The target was carboxymuconolactone decarboxylase from Desulfovibrionaceae.

Target sequence: MFLLDTQTRETAQGTVAEIFNAIPAQIDIPVPLQLMSASPGLMERQMQTIGYFRGHDRLSPALLASIRYVVSERIGYAPCSIFNAALLRAQGMSEAEIASLSCKPSETPLDETEAALLAFVTKSMEAPESVTRADIDALIEMGWRQSDILDAATQASNMMAAAHLNRVFVRP

Starting nanobody, numbered sequentially rather than by an antibody scheme: QVQLVESGGGLVQAGGSLRLSCAASGSISSYYKVGWYRQAPGKQRELVAAISIFGFIEYADSVKGRFTLSRDNAKNTVYLQMNSLKPEDTAVYYCNVNKKEQYWGQGTQVTVSS

In silico complex, binder last:
Amino acid sequence: MFLLDTQTRETAQGTVAEIFNAIPAQIDIPVPLQLMSASPGLMERQMQTIGYFRGHDRLSPALLASIRYVVSERIGYAPCSIFNAALLRAQGMSEAEIASLSCKPSETPLDETEAALLAFVTKSMEAPESVTRADIDALIEMGWRQSDILDAATQASNMMAAAHLNRVFVRP
Amino acid sequence: QVQLVESGGGLVQAGGSLRLSCAASGSISSYYKVGWYRQAPGKQRELVAAISIFGFIEYADSVKGRFTLSRDNAKNTVYLQMNSLKPEDTAVYYCNVNKKEQYWGQGTQVTVSS
């Protein structure tokens, strides 16, 4: 139950309806996206950020969805875990590969440089003050740009913010 | 306004192939959904294939395994590769994008002879 008036597939109009239509009908609208329908203007701005990541020429859709999945699993935010698992399946990951992202990064379809970035994002979320210049230099040596590192870490921050807003505005 | 330019339609024998192209005036990664619909005479427009800003790719059941949607972000172009064409695939094919509202191309005729 939302403490704000939100829209549904059935009630949505204009831009909100077009955004909801971008999710297959058999997949429920994710809670954080439905919550944003209470603020259509902000929702539109967030879609611009989603478009930036969708067009990212260095962070693949599989890597970004893997980051969001792992972070949402670790913070216990099931709506985002379910949504990102669906994206990973759509990109060809098996259930076993998806499950391994949290536990055994070396057994995922992600290559070594991607797995290192995922591990860094996990560290940045769980122990931000422990991040050192050496962590950053290691990623740069693997070929990541500073902007890639910040963009990847921003995925984790965005998931944490979404989980917080869920706690504020969503009740069982 | 969003401008859409479709090409690649035509007449083909059953079992043949066509590739449709749709060039968009804006960045295709910024549209909430980009894809193809079709409308046969006397029927409602139906989804053929689409890719969403969230990364989902949808295909109509009738085209799964035969049609492939792809995109080229640098050219702002979406492609529909249509293989193993059947007479029932005969329709006008429309490129569709949405952002704040839906925008449609003019349509390109695909005719599959038996």
């Amino acid at each position: 139950m939302f403490l704000l008036d939100t829209q549904t597939r059935e009630t949505a109009q204009g831009t909100v309806a077009e955004i909801f239509n971008a999710i297959p009908a058999q997949i429920d609208i994710p809670v954080p996206l439905q919550l944003m329908s209470a603020s259509p203007g902000l929702m539109e701005r967030q879609m611009q950020t989603i478009g930036y990541f969708r067009g990212h020429d260095r962070l693949s859709p599989a890597l970004l969805a893997s980051i969001r999945y792992v972070v949402s699993e670790r913070i216990g935010y099931a709506p985002c875990s379910i949504f990102n698992a669906a994206l990973l399946r759509a990109q060809g990951m098996s259930e076993a590969e998806i499950a391994s992202l949290s536990c055994k990064p070396s057994e995922t379809p992600l290559d070594e440089t991607e797995a290192a970035l995922l591990a860094f994002v996990t560290k940045s979320m769980e122990a931000p003050e422990s991040v050192t210049r050496a962590d950053i230099d290691a990623l740069i040596e693997m070929g990541w740009r500073q902007s890639d590192i910040l963009d990847a870490a921003t995925q984790a921050s965005n998931m944490m913010a979404a989980a917080h807003l869920n706690r504020v505005f969503v009740r069982p | 306004q969003v401008q859409l330019v479709e090409s690649g339609g035509g007449l083909v024998q059953a079992g043949g192939s066509l590739r449709l192209s749709c060039a968009a005036s804006g960045s295709i990664s910024s549209y909430y959904k980009v894809g193809w619909y079709r409308q046969a005479p006397g029927k409602q427009r139906e989804l053929v294939a689409a890719i969403s800003i969230f990364g989902f790719i949808e295909y109509a059941d009738s085209v799964k395994g035969r049609f492939t949607l792809s995109r080229d972000n640098a050219k702002n172009t979406v492609y529909l590769q249509m293989n193993s064409l059947k007479p029932e695939d005969t329709a006008v094919y429309y490129c569709n994008v949405n952002k704040k509202e839906q925008y449609w191309g003019q349509g390109t005729q695909v005719t599959v002879s038996s």

All structures and binding effects described here were inferred by computation, not observed in experiments.

The first mutant carried E58R in the binder's CDR2, where Glu58 had rested against the target's Pro24. It was predicted to bind worse, and the starting design remained the parent sequence. Arg58 found no lasting partner, and the binder's Ile53 and Phe54 both lost touch with target Ile50. The longer, oppositely charged side chain may have unsettled the way the loop sat.

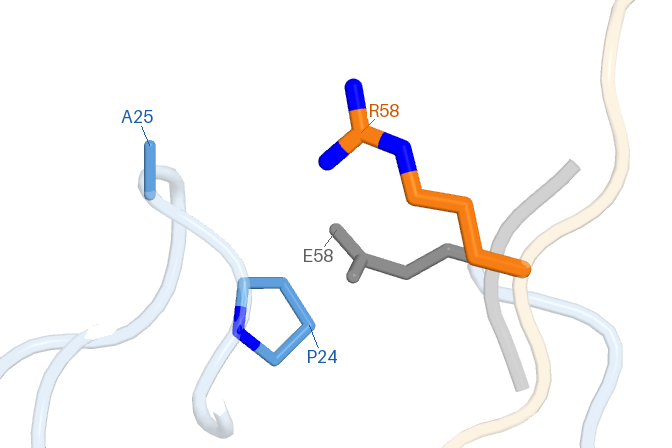
E58R near target Pro24 and Ala25, with the old side chain in gray, the new one in orange and target residues in blue. Dashes in these pictures mark polar contacts in a single prediction; the discussion ignores those that don't recur across predictions.

K33R changed a CDR1 lysine that hydrogen-bonded to the backbone of target Asn21 and lay against Ala22. Predicted binding was about the same, and the substitution was not kept. Arg33 only grazed those residues, which suggested that the lysine's hydrogen bond contributed little.

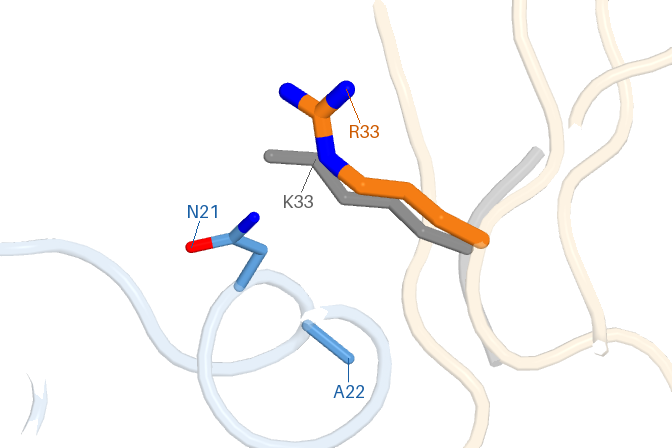
K33R beside target Asn21 and Ala22.

Also in CDR1, S29V replaced a serine that leaned on the target's Arg54. This mutant was predicted to bind far worse and was dropped. It could not be placed reliably on the target, so no new contacts could be read. Valine is branched and lacks serine's hydroxyl, and it may have been too bulky or too nonpolar to lie so close to the target helix.

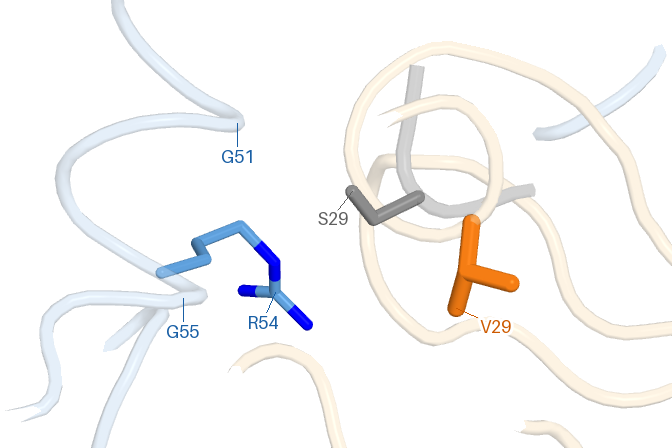
S29V with target Gly51, Arg54 and Gly55.

The binder's Ile53, in CDR2, sat against target Met47, Ile50 and Gly51, and I53R put a long, charged side chain there. The prediction was for far worse binding, so isoleucine stayed. No dependable binding arrangement emerged. Arginine probably suited this nonpolar surface poorly, particularly with the positive charge of target Arg54 nearby.

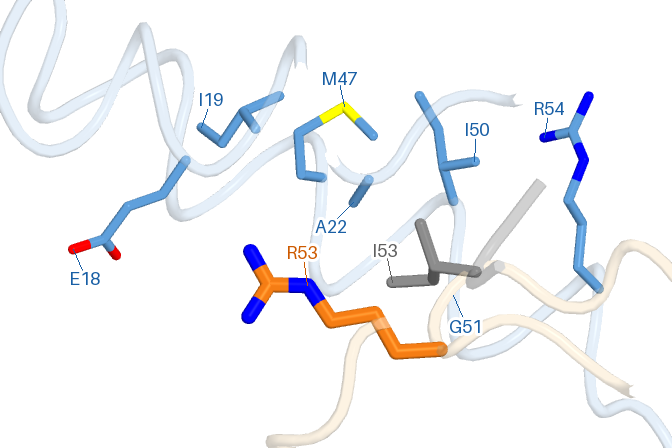
I53R among target residues including Met47, Ile50, Gly51 and Arg54.

F56K removed a CDR2 aromatic ring that covered the target's Pro24, Ile27, Phe83, Ala86 and Leu87. It too was predicted to bind far worse and was set aside. The mutant's position on the target was uncertain. A lysine would probably struggle to replace a broad ring here, since these hydrophobic residues offer nothing to balance its charge.

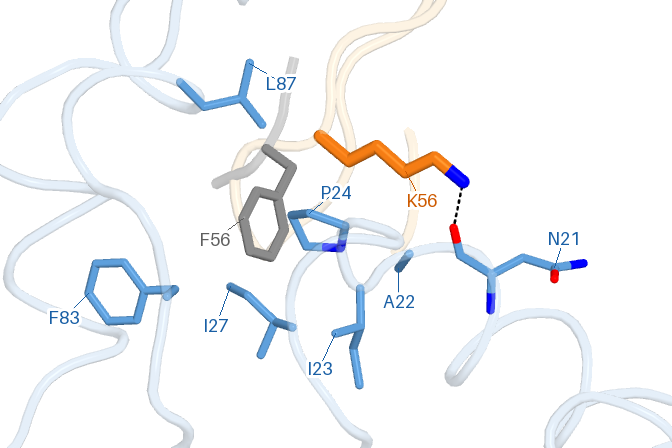
F56K near target Ile23, Pro24, Ile27, Phe83 and Leu87.

S52N enlarged a CDR2 serine that touched target Ala22 and hydrogen-bonded to its backbone. Binding was predicted to be worse, and the parent sequence stood. Asn52 kept the hydrogen bond but lost the snug contact, and the binder shifted, drawing its Tyr32 away from target Thr15, Glu18 and Ile19. The larger side chain apparently could keep that bond only by moving the binder.

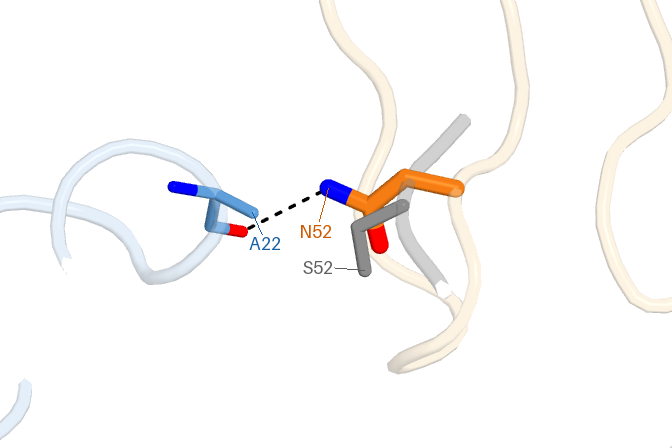
S52N next to target Ala22.

In CDR3, N98V replaced an asparagine that both lay against the target's Glu18 and hydrogen-bonded to it. The mutant was predicted to bind better and became the parent sequence. Val98 stayed against Glu18 without the hydrogen bond. Elsewhere, the binder's Phe56 gained target Ile23 and Leu101 while leaving Leu87, and its Phe54 left target Phe83. These contacts did not clearly explain the gain, although valine favors extended backbone shapes and may have steadied the base of CDR3.

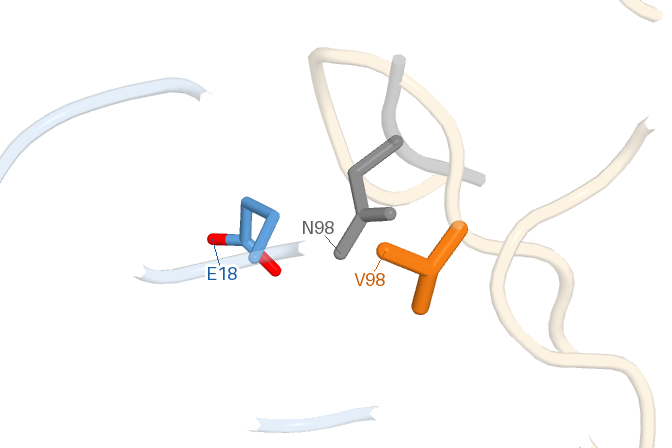
N98V beside target Glu18.

With Val98 in place, Y32L exchanged a CDR1 tyrosine that spanned target Thr15, Glu18, Ile19 and Met47. The prediction showed no real change in binding, and tyrosine was retained. Leu32 reached only Glu18 and Ile19, and the binder's Lys33 lost its hydrogen bond to target Asn21. In this setting, a smaller hydrophobic side chain seemed to be enough.

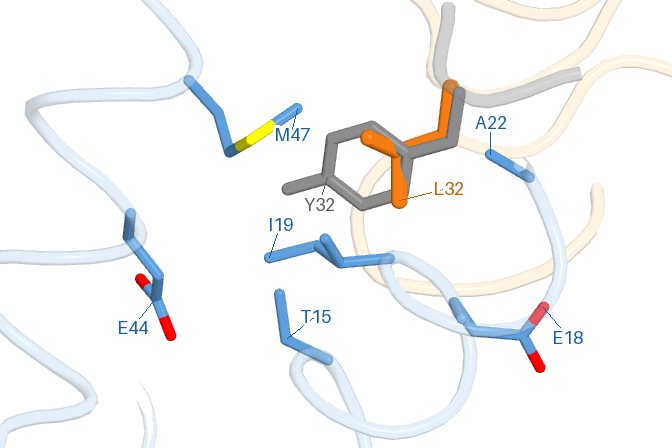
Y32L with target Thr15, Glu18, Ile19 and Met47.

E101G stripped the side chain from a CDR3 glutamate that had no stable contact with the target. Better binding was predicted, and Gly101 joined Val98 in the parent sequence. The backbones of the binder's Gly101 and Lys100 now both hydrogen-bonded to target Glu18, while a backbone bond from binder Ile53 to target Arg54 was lost. Glycine's small size and flexibility probably let the loop settle around Glu18, and removing a neighboring negative charge may also have helped.

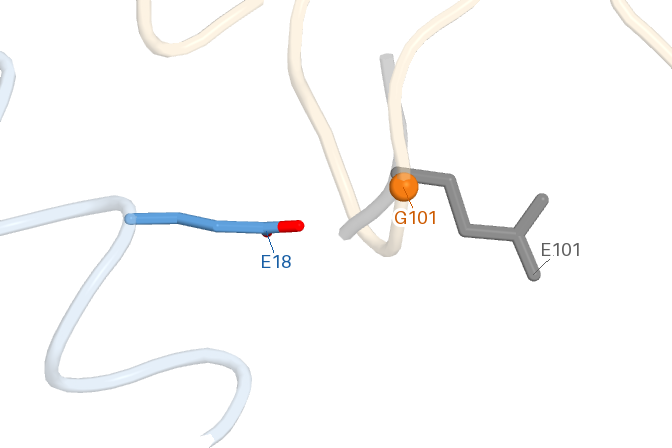
E101G near target Glu18.

Back in CDR2, F54E replaced a phenylalanine nestled among the target's Ile19, Ala22, Ile23, Leu33, Met47 and Ile50. The mutant was predicted to bind far worse and was discarded. No trustworthy model of the complex resulted. Burying a carboxylate in such a pocket would cost it its surrounding water with little in return, and the ring's hydrophobic contacts would be lost as well.

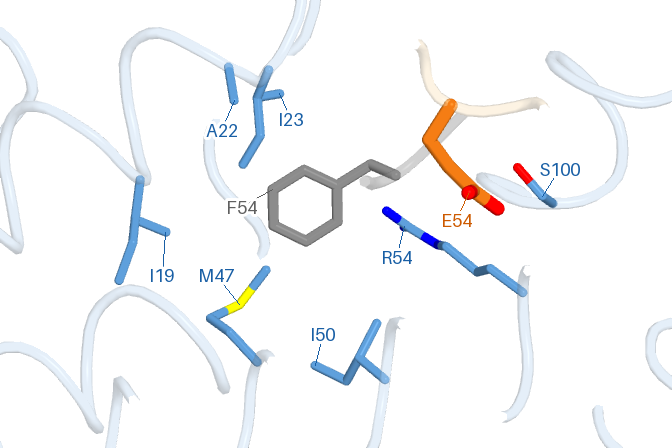
F54E among target residues including Ile19, Ala22, Ile23, Met47 and Ile50.

Y32L was then tried in the parent sequence containing Gly101, where the binder's Tyr32 still touched target Thr15, Glu18, Ile19 and Met47. This time the mutant was predicted to bind worse, and tyrosine again stayed. Leu32 gave up Thr15 and Met47 just as before, so its contacts alone did not explain the difference. The ring's wider reach may have mattered more once CDR3 also held Glu18, a reminder that a substitution's effect can depend on the rest of the sequence.

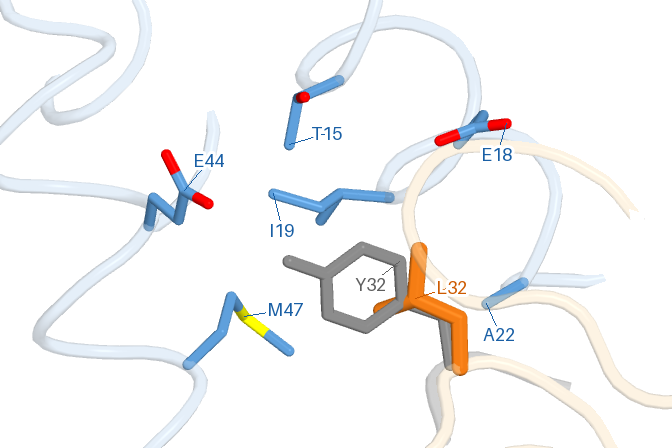
Y32L in the Gly101 background, with target Thr15, Glu18, Ile19 and Met47.

G101A added a methyl group to the CDR3 residue whose backbone hydrogen-bonded to target Glu18. Predicted binding was far worse, so glycine was kept. Ala101 had no persistent contact, and the backbone of binder Lys100 also let go of Glu18. New backbone bonds from the binder's Ile53 and Phe54 to target Arg54 evidently did not compensate. Since neither alanine nor glutamate supported the bonds to Glu18, the loop probably needed a shape or a closeness that glycine allowed.

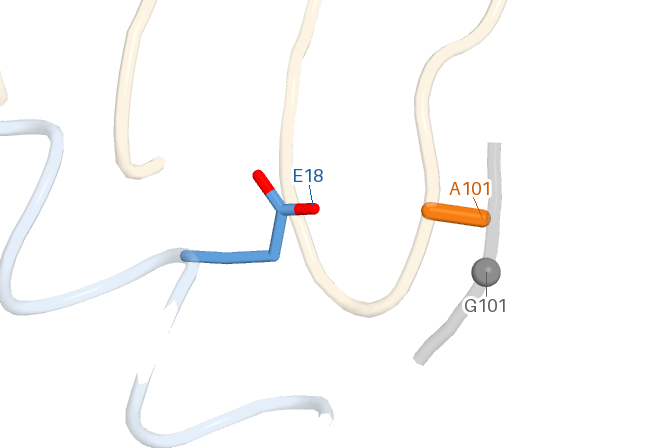
G101A near target Glu18.

S30H altered a CDR1 serine that only brushed the target's Gly51. The mutant was predicted to bind about as well as the parent sequence and was not adopted. His30 lay against target Gln48 and Gly51 and hydrogen-bonded to the Gln48 backbone, while the binder's framework Arg71 gained a bond to the backbone of target Arg54. Such contacts at the rim may have done little more than replace interactions with water.

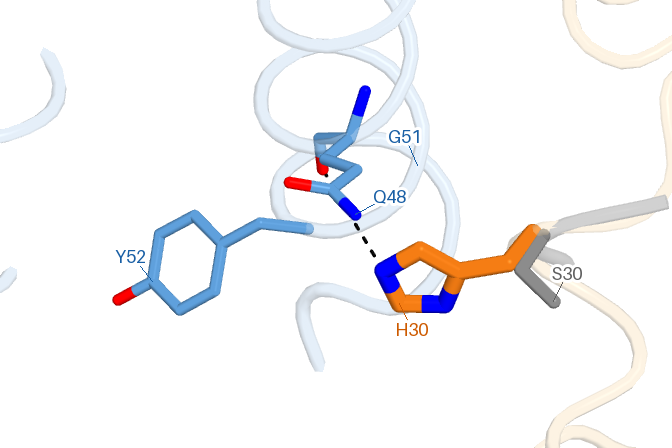
S30H with target Gln48, Gly51 and Tyr52.

The binder's Lys100 formed a salt bridge with target Glu44 in addition to its backbone bond to Glu18, and K100I made it nonpolar. This mutant was predicted to bind far worse and went no further. Ile100 preserved the backbone bond but could not form the salt bridge. The missing positive charge between these acidic target residues was the likeliest cause.

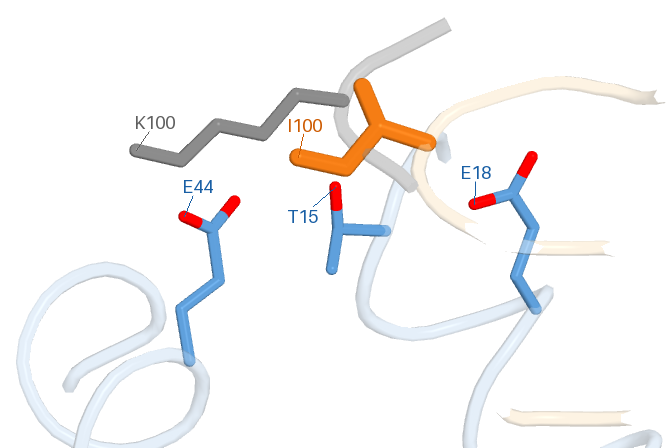
K100I near target Thr15, Glu18 and Glu44.

K100R put a different basic residue in place of the same lysine, the partner of target Glu18 and Glu44. Binding was predicted to be essentially unchanged, and lysine remained. Arg100 made both the backbone bond and the salt bridge. Together with the isoleucine result, this suggested that a long, positive side chain mattered more than its exact shape.

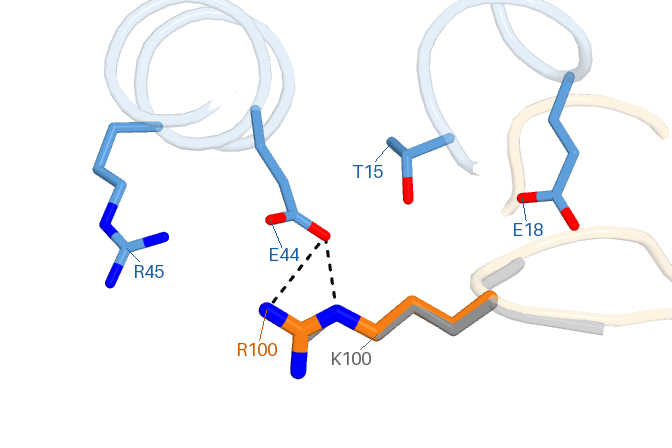
K100R with target Thr15, Glu18, Glu44 and Arg45.

I51L swapped a CDR2 isoleucine, only in faint contact with target Arg54, for its isomer. It made no appreciable difference to predicted binding and was not carried forward. Leu51 was just as peripheral, while the binder's Arg71 gained a bond to the backbone of target Arg54 and its Phe56 left target Ile23. The position seemed to play little direct part in the interface.

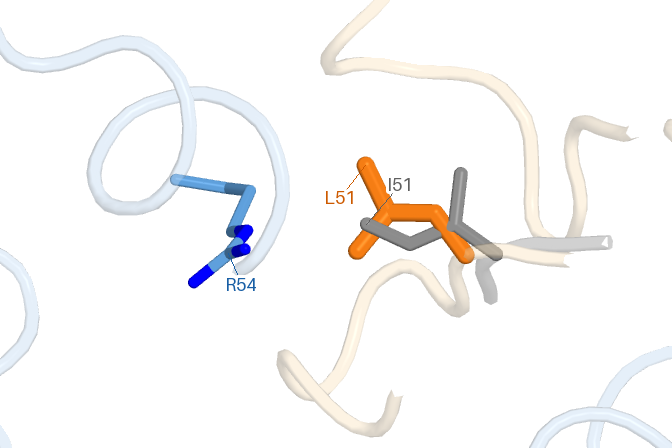
I51L near target Arg54.

The best design overall carried N98V and E101G, and it was predicted to bind far better than the starting nanobody, with a confidently modelled interface.

Final sequence: QVQLVESGGGLVQAGGSLRLSCAASGSISSYYKVGWYRQAPGKQRELVAAISIFGFIEYADSVKGRFTLSRDNAKNTVYLQMNSLKPEDTAVYYCNVVKKGQYWGQGTQVTVSS

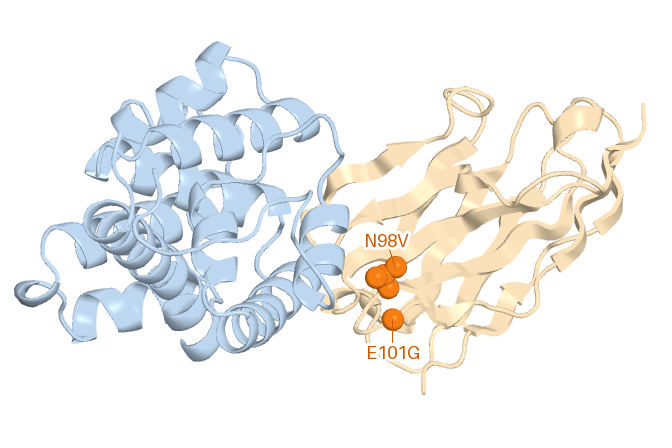
The whole final complex, with the target in pale blue, the binder in pale orange and the side chains that differ from the start as orange spheres.

Taken together, the predictions favored a hydrophobic CDR2. The binder's Ile53 covered target Met47, Ile50 and Gly51, its Phe54 filled the pocket between target Ile19, Ile23, Leu33, Met47 and Ile50, and its Phe56 lay over target Ile23, Pro24, Ile27 and Phe83. Small serines suited binder positions 29 and 52, where they hydrogen-bonded to the backbones of target Gly51 and Ala22, and tyrosine was preferred to leucine at 32 in the final background.

At the target's acidic Glu18 and Glu44, the predictions favored valine at binder position 98, lysine or arginine at 100, and glycine at 101, so that the CDR3 backbone could bond to Glu18 while a positive side chain reached Glu44. Binder positions 30, 33 and 51 tolerated the substitutions tried but gained nothing from them. The changes to avoid were charges at 53, 54 or 56, larger residues at 29 or 52, arginine at 58, loss of the positive charge at 100, and even a small side chain at 101.